User: An arginine follows an aspartate and a glutamine in one loop of my target, a DUF4352 domain-containing protein from Bryobacterales. How does a helical minibinder of 81 residues fit there?

The target sequence is MVFAALLAAASCKRRDRVVVEATQEEGTVLASVVHVADPRTATQLARGFYDVEGNAWRWTAGKFAVTLRPPAGAAQKGATLVFKFAFPEAVFTKTGPVTLAANVGGTALAPETFAKPGEQNYTRDVPATVLGKDAVVLEFSLDKALPPSAADQRELGVIATSIGFEAK

The starting binder is NEQDFLYSVPNLKRRLKIWKKLADKYKNKKDKKEFLRMLKETEKALKKLEKDLDSPKLRKELIEKYKALRSMMTMAYYANQ

Folding the sequences together gives this model.
Amino acid sequence: MVFAALLAAASCKRRDRVVVEATQEEGTVLASVVHVADPRTATQLARGFYDVEGNAWRWTAGKFAVTLRPPAGAAQKGATLVFKFAFPEAVFTKTGPVTLAANVGGTALAPETFAKPGEQNYTRDVPATVLGKDAVVLEFSLDKALPPSAADQRELGVIATSIGFEAK
Amino acid sequence: NEQDFLYSVPNLKRRLKIWKKLADKYKNKKDKKEFLRMLKETEKALKKLEKDLDSPKLRKELIEKYKALRSMMTMAYYANQ
């Protein structure tokens, strides 16, 4: 399976000295973008994320949540949510298309149905009205997930790589 | 806690036996051969840990091999039924 090779390219950079702006090194300061394999932001993965695999990704359960810091100016301009994940062919073969629903601080975003395997982006505008605090909880749900089985004891949703805000 | 149970030696032994039986039934011979090769490597790592249960290095190595094997099983299982 070459799925891991496609995801590993995003994590192969050793440039932690130059792009640390996406991850905060100052202790408890939350990042506006969480890369799921980065241990510095792992505590922001609040629920529904399994262990790091391939040094690059984490499976999710059917429901999962992350805490993010809104980027500067988001309380006035809003932000763009970007969730990068993969929908492996093995999962798609069993579930068919899967619908992802999200809310940010309790405000529902438009759901999206993903009908193809492979790398996916869920991208949504997030209104400024829910981005006024230093932290906001994003909650995600999938309408279908693989149940626990003899092959894998976990309930499996999608393969996540990053969840974050882009500033406007 | 749940992580201690999930990666405990008894649980890992149980999972490896189950996976061997599943892989023995794989329709794709290339998938079967590769999975069983990695299973054998994981069993070797488990035997090493059993001889030195207090080694964090051996435990980490076993868990890394186990996670890789689990990923291969998850990706290949449904395609090989």

Model: That arginine is the target's R154, in a loop that also carries S149, A150, A151, D152 and Q153. The binder's second and fourth helices lie against this loop. Its first and fourth helices meet the target's acidic stretch around D51 and E53, and the end of the fourth reaches target P88 and K94. All structures and outcomes here are predictions from a model, with no experiment behind them.

User: What does R15->V do to the starting binder?

Model: Predicted affinity decreases sharply. In the second helix, R15 hydrogen-bonds to the backbone of target A150 and lies against Q153. Valine cannot form that bond and only grazes Q153. The pose shifts, and binder Q3 and Y7 lose their hydrogen bonds to target D51, suggesting that a long polar side chain here helps position the whole binder.

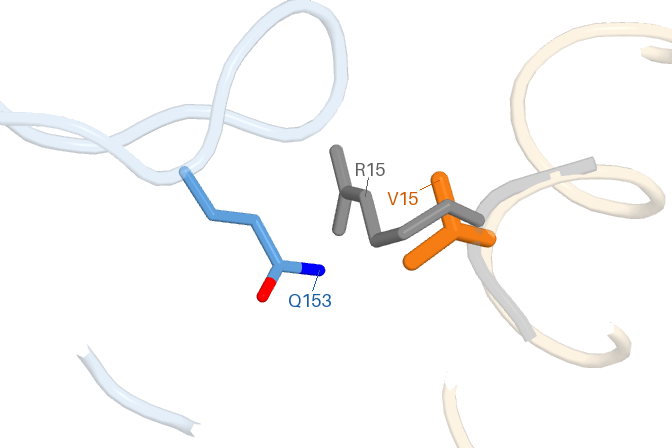
R15->V near target Q153, with the old binder overlaid on the new pose, the old side chain gray, the new one orange and target residues blue. These views use one predicted model apiece and draw its polar contacts as dashes; the text goes by what most predictions agree on, which may be fewer bonds.

User: How about L6->D?

Model: Computed binding is essentially unchanged, so the starting design stays. This first-helix leucine only brushes target Q153, and aspartate finds no lasting partner. Binder E2 gains a hydrogen bond to the backbone of target G48, while binder Q3 and K67 give up some contact with target D51. The gains and losses may cancel.

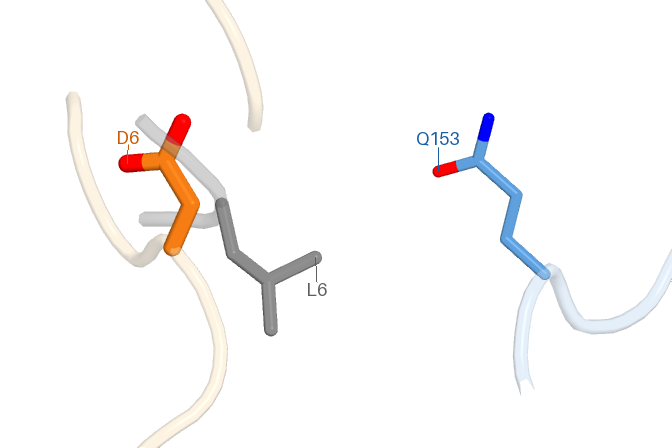
L6->D beside target Q153.

User: And M73->Q?

Model: The calculation strongly disfavors it. M73, in the fourth helix, rests against target A151, and so does glutamine. However, binder I18 loses contact with target A150, and the bonds from Q3 and Y7 to target D51 disappear. An alanine's methyl group offers an amide no hydrogen bond, so the spot probably suits a nonpolar side chain.

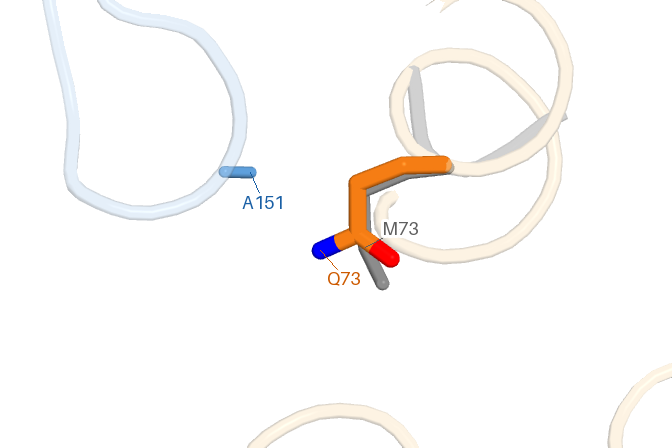
M73->Q next to target A151.

User: What happens with M73->E?

Model: The modelled interface deteriorates severely. There is no reliable pose, so I cannot describe new contacts. Replacing methionine's contact with target A151 with a partly buried charge would be costly, which fits the glutamine result. M73 stays.

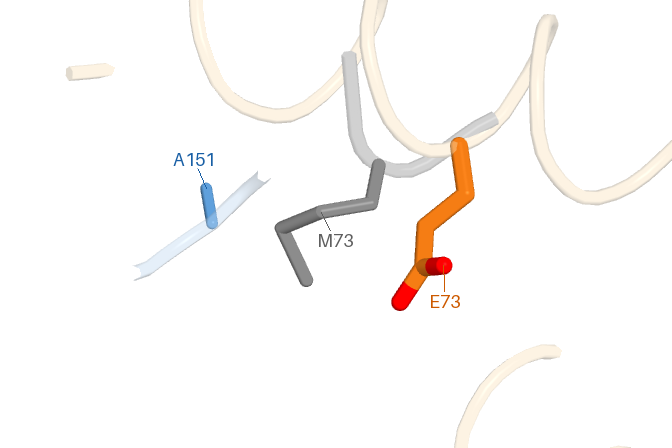
M73->E with target A151.

User: What about R70->L?

Model: Computed binding goes down. R70, in the fourth helix, forms a salt bridge with target E53 and lies along D152 and R154, despite sharing the latter's charge. Leucine keeps the contact with D152 and R154 but cannot make the bridge. Binder S71 picks up a hydrogen bond to target E53, apparently too little to compensate.

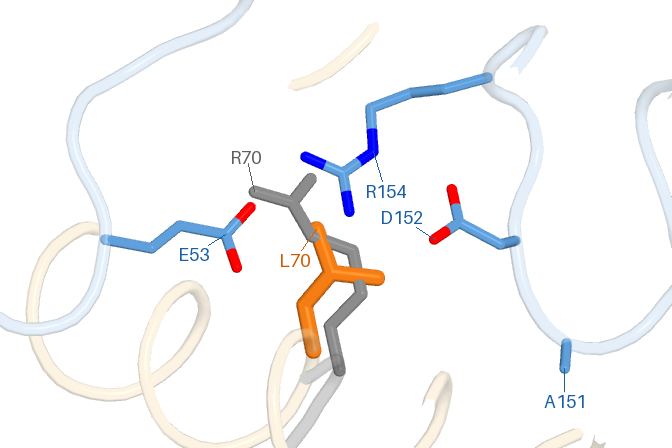
R70->L among target E53, A151, D152 and R154.

User: How does K67->L fare?

Model: It is disfavored by the calculation. One helical turn from R70, K67 leans on target D51 and forms a salt bridge with it. Leucine makes only glancing contact with target D51 and V52, and the lost charge pair is the likely cost. The starting binder remains the best design so far.

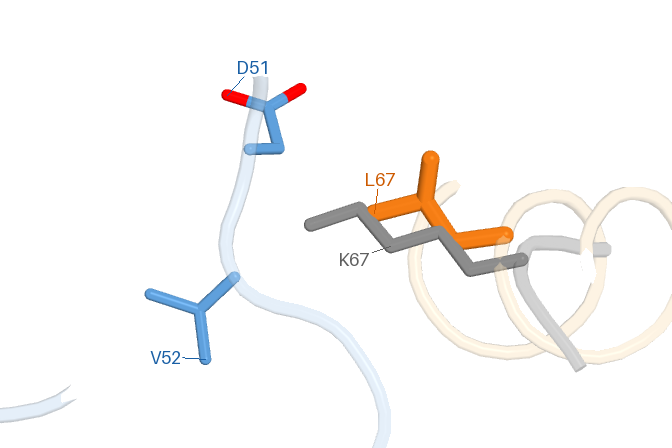
K67->L near target D51 and V52.

User: What is the effect of F5->Y?

Model: Predicted affinity increases, and this becomes the best design so far. F5, in the first helix, has no stable target contact, and tyrosine just brushes target Q153. Elsewhere, binder R15 adds a hydrogen bond to the backbone of target S149, and binder Y78 meets target A90. The benefit may be indirect, since tyrosine's own contact hardly explains it.

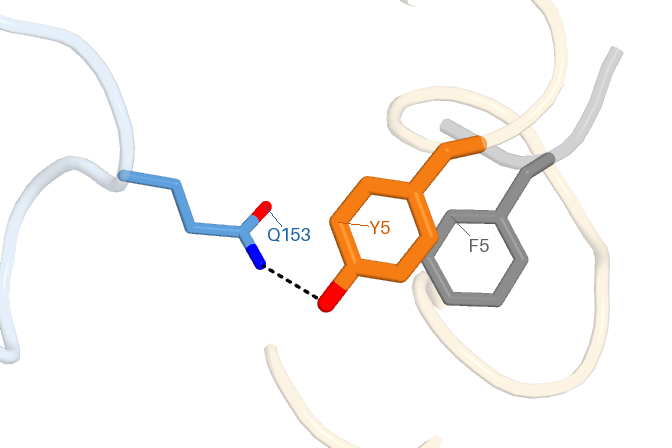
F5->Y near target Q153.

User: With Y5 in place, what does N11->S do?

Model: Computed binding goes down steeply, so N11 stays. In the current design, this second-helix asparagine hydrogen-bonds to target Q153. The shorter serine holds no target contact, and the pose moves. Binder R15 gains a bond to Q153 but loses the one to target S149, while binder L6 leaves Q153 and binder W19 loses a bond to the backbone of target A150. Asparagine's reach seems to keep these neighbors aligned with the loop.

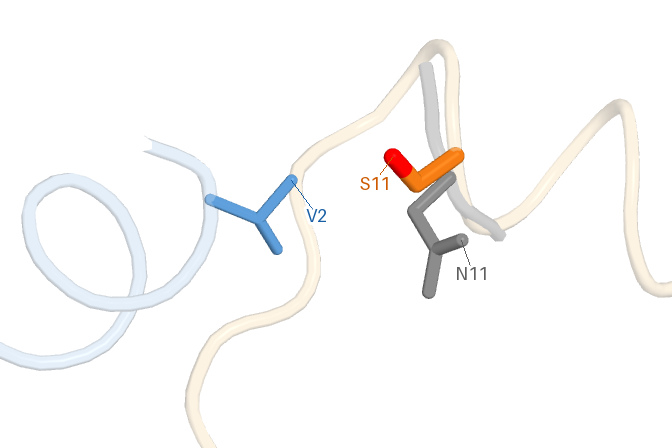
N11->S with target V2, the old binder overlaid on the new pose.

User: And E2->F?

Model: The modelled interface improves, making this the best design so far. Near the start of the first helix, glutamate scarcely reaches target Y50, whereas phenylalanine settles against it. Binder L6 also gains contact with target R154. An aromatic ring plausibly covers the tyrosine better than a flexible, charged side chain does.

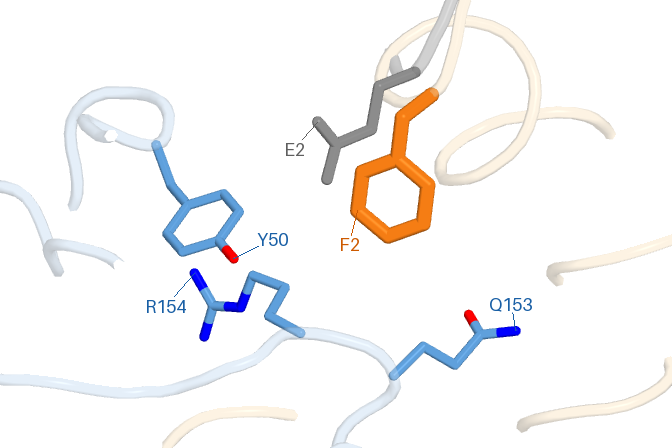
E2->F with target Y50, Q153 and R154.

User: What does L6->P do on that background?

Model: Predicted affinity decreases, and leucine is retained. L6 now lies against target Q153 and R154, and proline keeps neither contact. Binder N11 and R15 lose their bonds to target Q153 and S149, respectively, and binder D4 comes close to the like-charged target D51. Proline may distort the helix as well as remove packing that was barely present when aspartate was tolerated here.

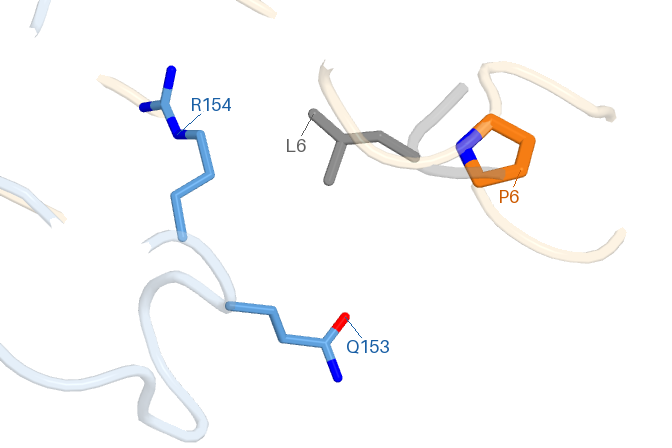
L6->P beside target Q153 and R154.

User: How does I18->T + R70->E turn out?

Model: The pair is heavily disfavored by the calculation and is dropped. Threonine, in the second helix, retains isoleucine's contact with target A150. At position 70, glutamate trades arginine's salt bridges with target D51 and E53 for one with R154, and sits near the negative charges of E53 and D152. Binder Y7 also loses its packing against target D51. Repulsion is a plausible cause, and leucine also suggests a need for positive charge here, but the two changes cannot be separated.

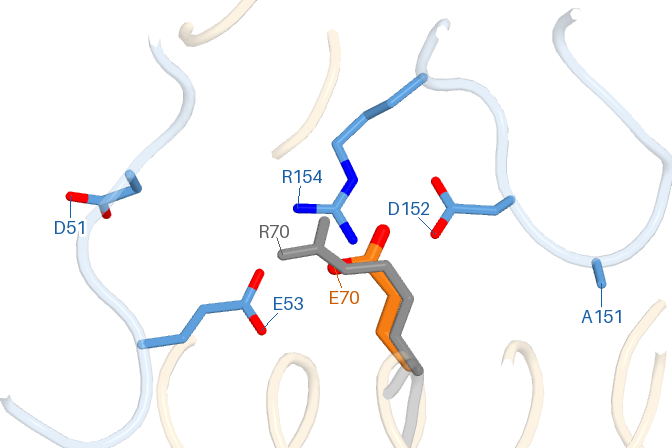
R70->E among target D51, E53, A151, D152 and R154.

User: What about R15->Q + R59->K?

Model: Computed binding goes up, and both changes enter the best design so far. Glutamine loses arginine's bond to target S149 but keeps the backbone bond to A150 and the contact with Q153, which valine fails to preserve. Binder position 59, in the fourth helix, has no persistent target contact with either residue. New contacts join binder F2 to target R154, binder L22 to target A151, and binder Q81 to target K94. Neither change can take sole credit, though position 15 appears to need reach and hydrogen bonding more than charge.

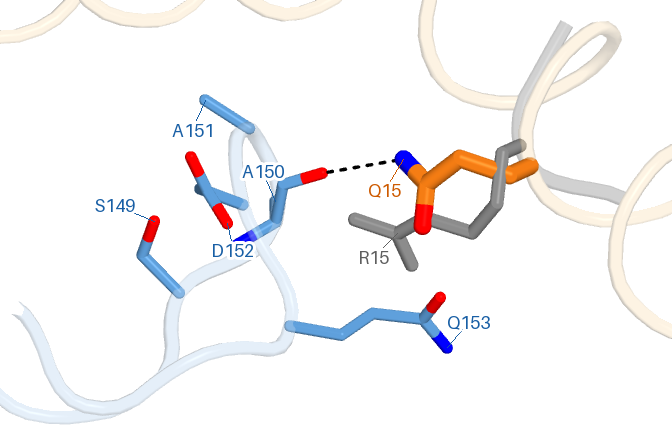
R15->Q along target S149, A150, A151, D152 and Q153.

User: And T74->Y + Y78->M?

Model: The modelled interface deteriorates, so neither is kept. Both sit late in the fourth helix. Tyrosine at 74 preserves threonine's hydrogen bond and packing with target D152 and also reaches L156. Methionine at 78 touches target E89 and A90, where the original ring spans A90, K94 and L146. Binder M75 loses target P88, and binder Y77 loses target S149 and A151. Added bulk at 74, the missing ring at 78, or both could unseat this end of the helix.

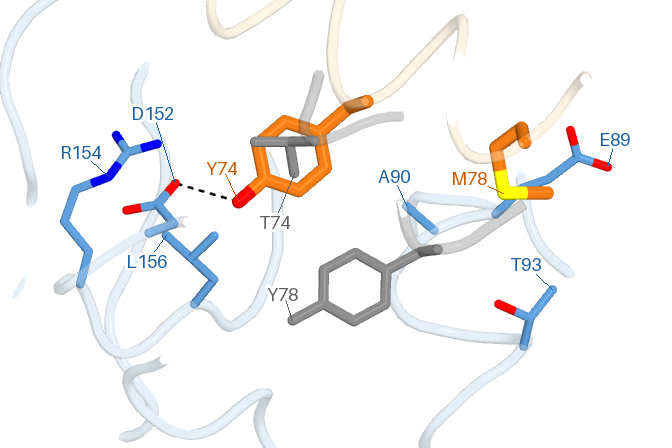
T74->Y + Y78->M with target E89, A90, T93, D152, R154 and L156, the old binder overlaid on the new pose.

User: What is the result of K67->R?

Model: Predicted affinity decreases greatly, and lysine stays. Arginine keeps the salt bridge with target D51 and rests against it, but lacks the hydrogen bond lysine now makes to the backbone of target V52. Binder T74 and Y77 lose packing with target D152 and S149, respectively. Taken with the leucine variant, this suggests that both lysine's charge and its compact tip matter.

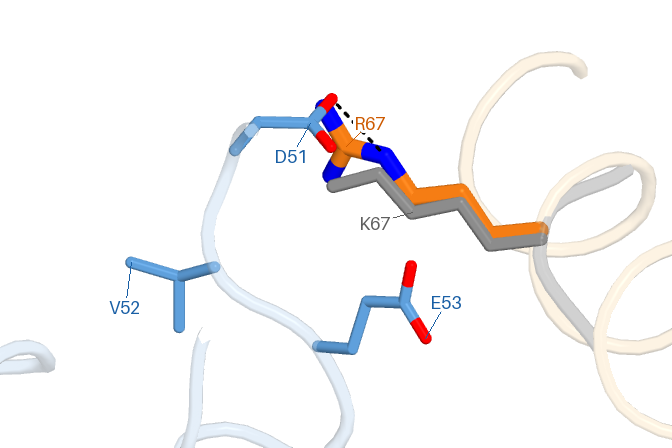
K67->R near target D51, V52 and E53.

User: How about L6->D + Y66->T?

Model: Computed binding goes down by a wide margin, and the pair is discarded. Aspartate gives up leucine's contacts with target Q153 and R154, while threonine, in the fourth helix, loses tyrosine's faint touch on Q153. The pose shifts, separating binder F2, Q3 and Q15 from target R154, D51 and Q153, respectively. L6->D alone is neutral in the starting design, so either leucine matters more now that it is engaged, or Y66 does more than its contacts show, or both.

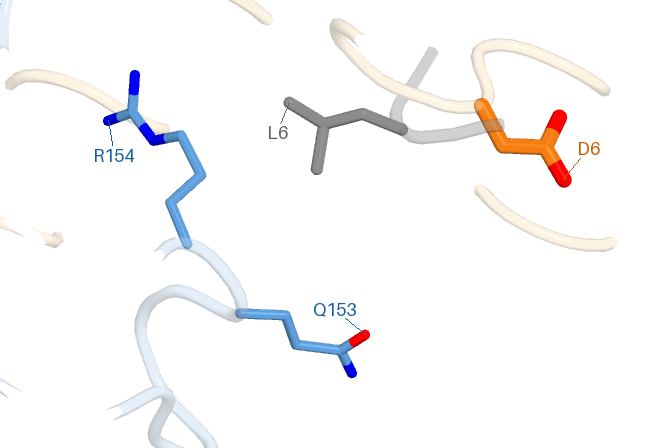
L6->D beside target Q153 and R154.

User: Which design comes out best overall?

Model: The one carrying E2->F + F5->Y + R15->Q + R59->K. Its predicted binding is far better than the starting binder's, and its interface is modelled with confidence.

Its sequence is NFQDYLYSVPNLKRQLKIWKKLADKYKNKKDKKEFLRMLKETEKALKKLEKDLDSPKLKKELIEKYKALRSMMTMAYYANQ

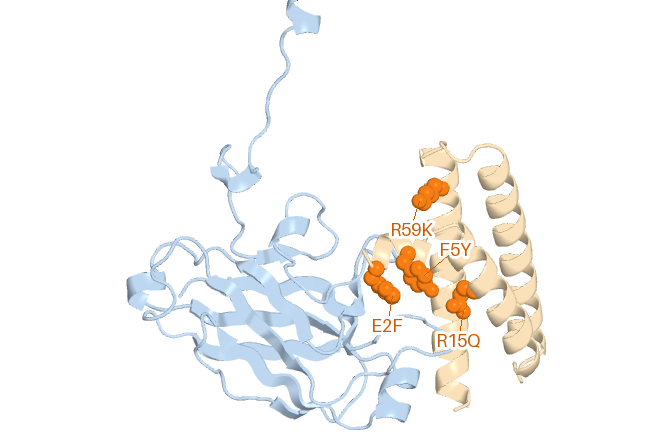
The final complex, with the target pale blue, the binder pale orange and side chains that differ from the start as orange spheres.

User: So what does this target want from a binder?

Model: At the target's acidic stretch, the predictions favor lysine at binder position 67 for D51 and the V52 backbone, and arginine at 70 for E53. Along the target's A150 to R154 loop, they favor asparagine at 11 bonding to Q153, a long polar residue such as glutamine at 15 bonding to the A150 backbone, and nonpolar methionine at 73 against A151. In the first helix, they favor phenylalanine at 2 against target Y50, tyrosine at 5, and leucine at 6 against target Q153 and R154. Binder T74 and Y78, which meet target D152 and the patch around K94, are favored as a pair.

The calculations argue against short side chains at binder positions 11 and 15, polar or charged ones at 73, proline at 6, and removing the positive charge at 67 or 70. At 67, even arginine is predicted to be a poor substitute for lysine.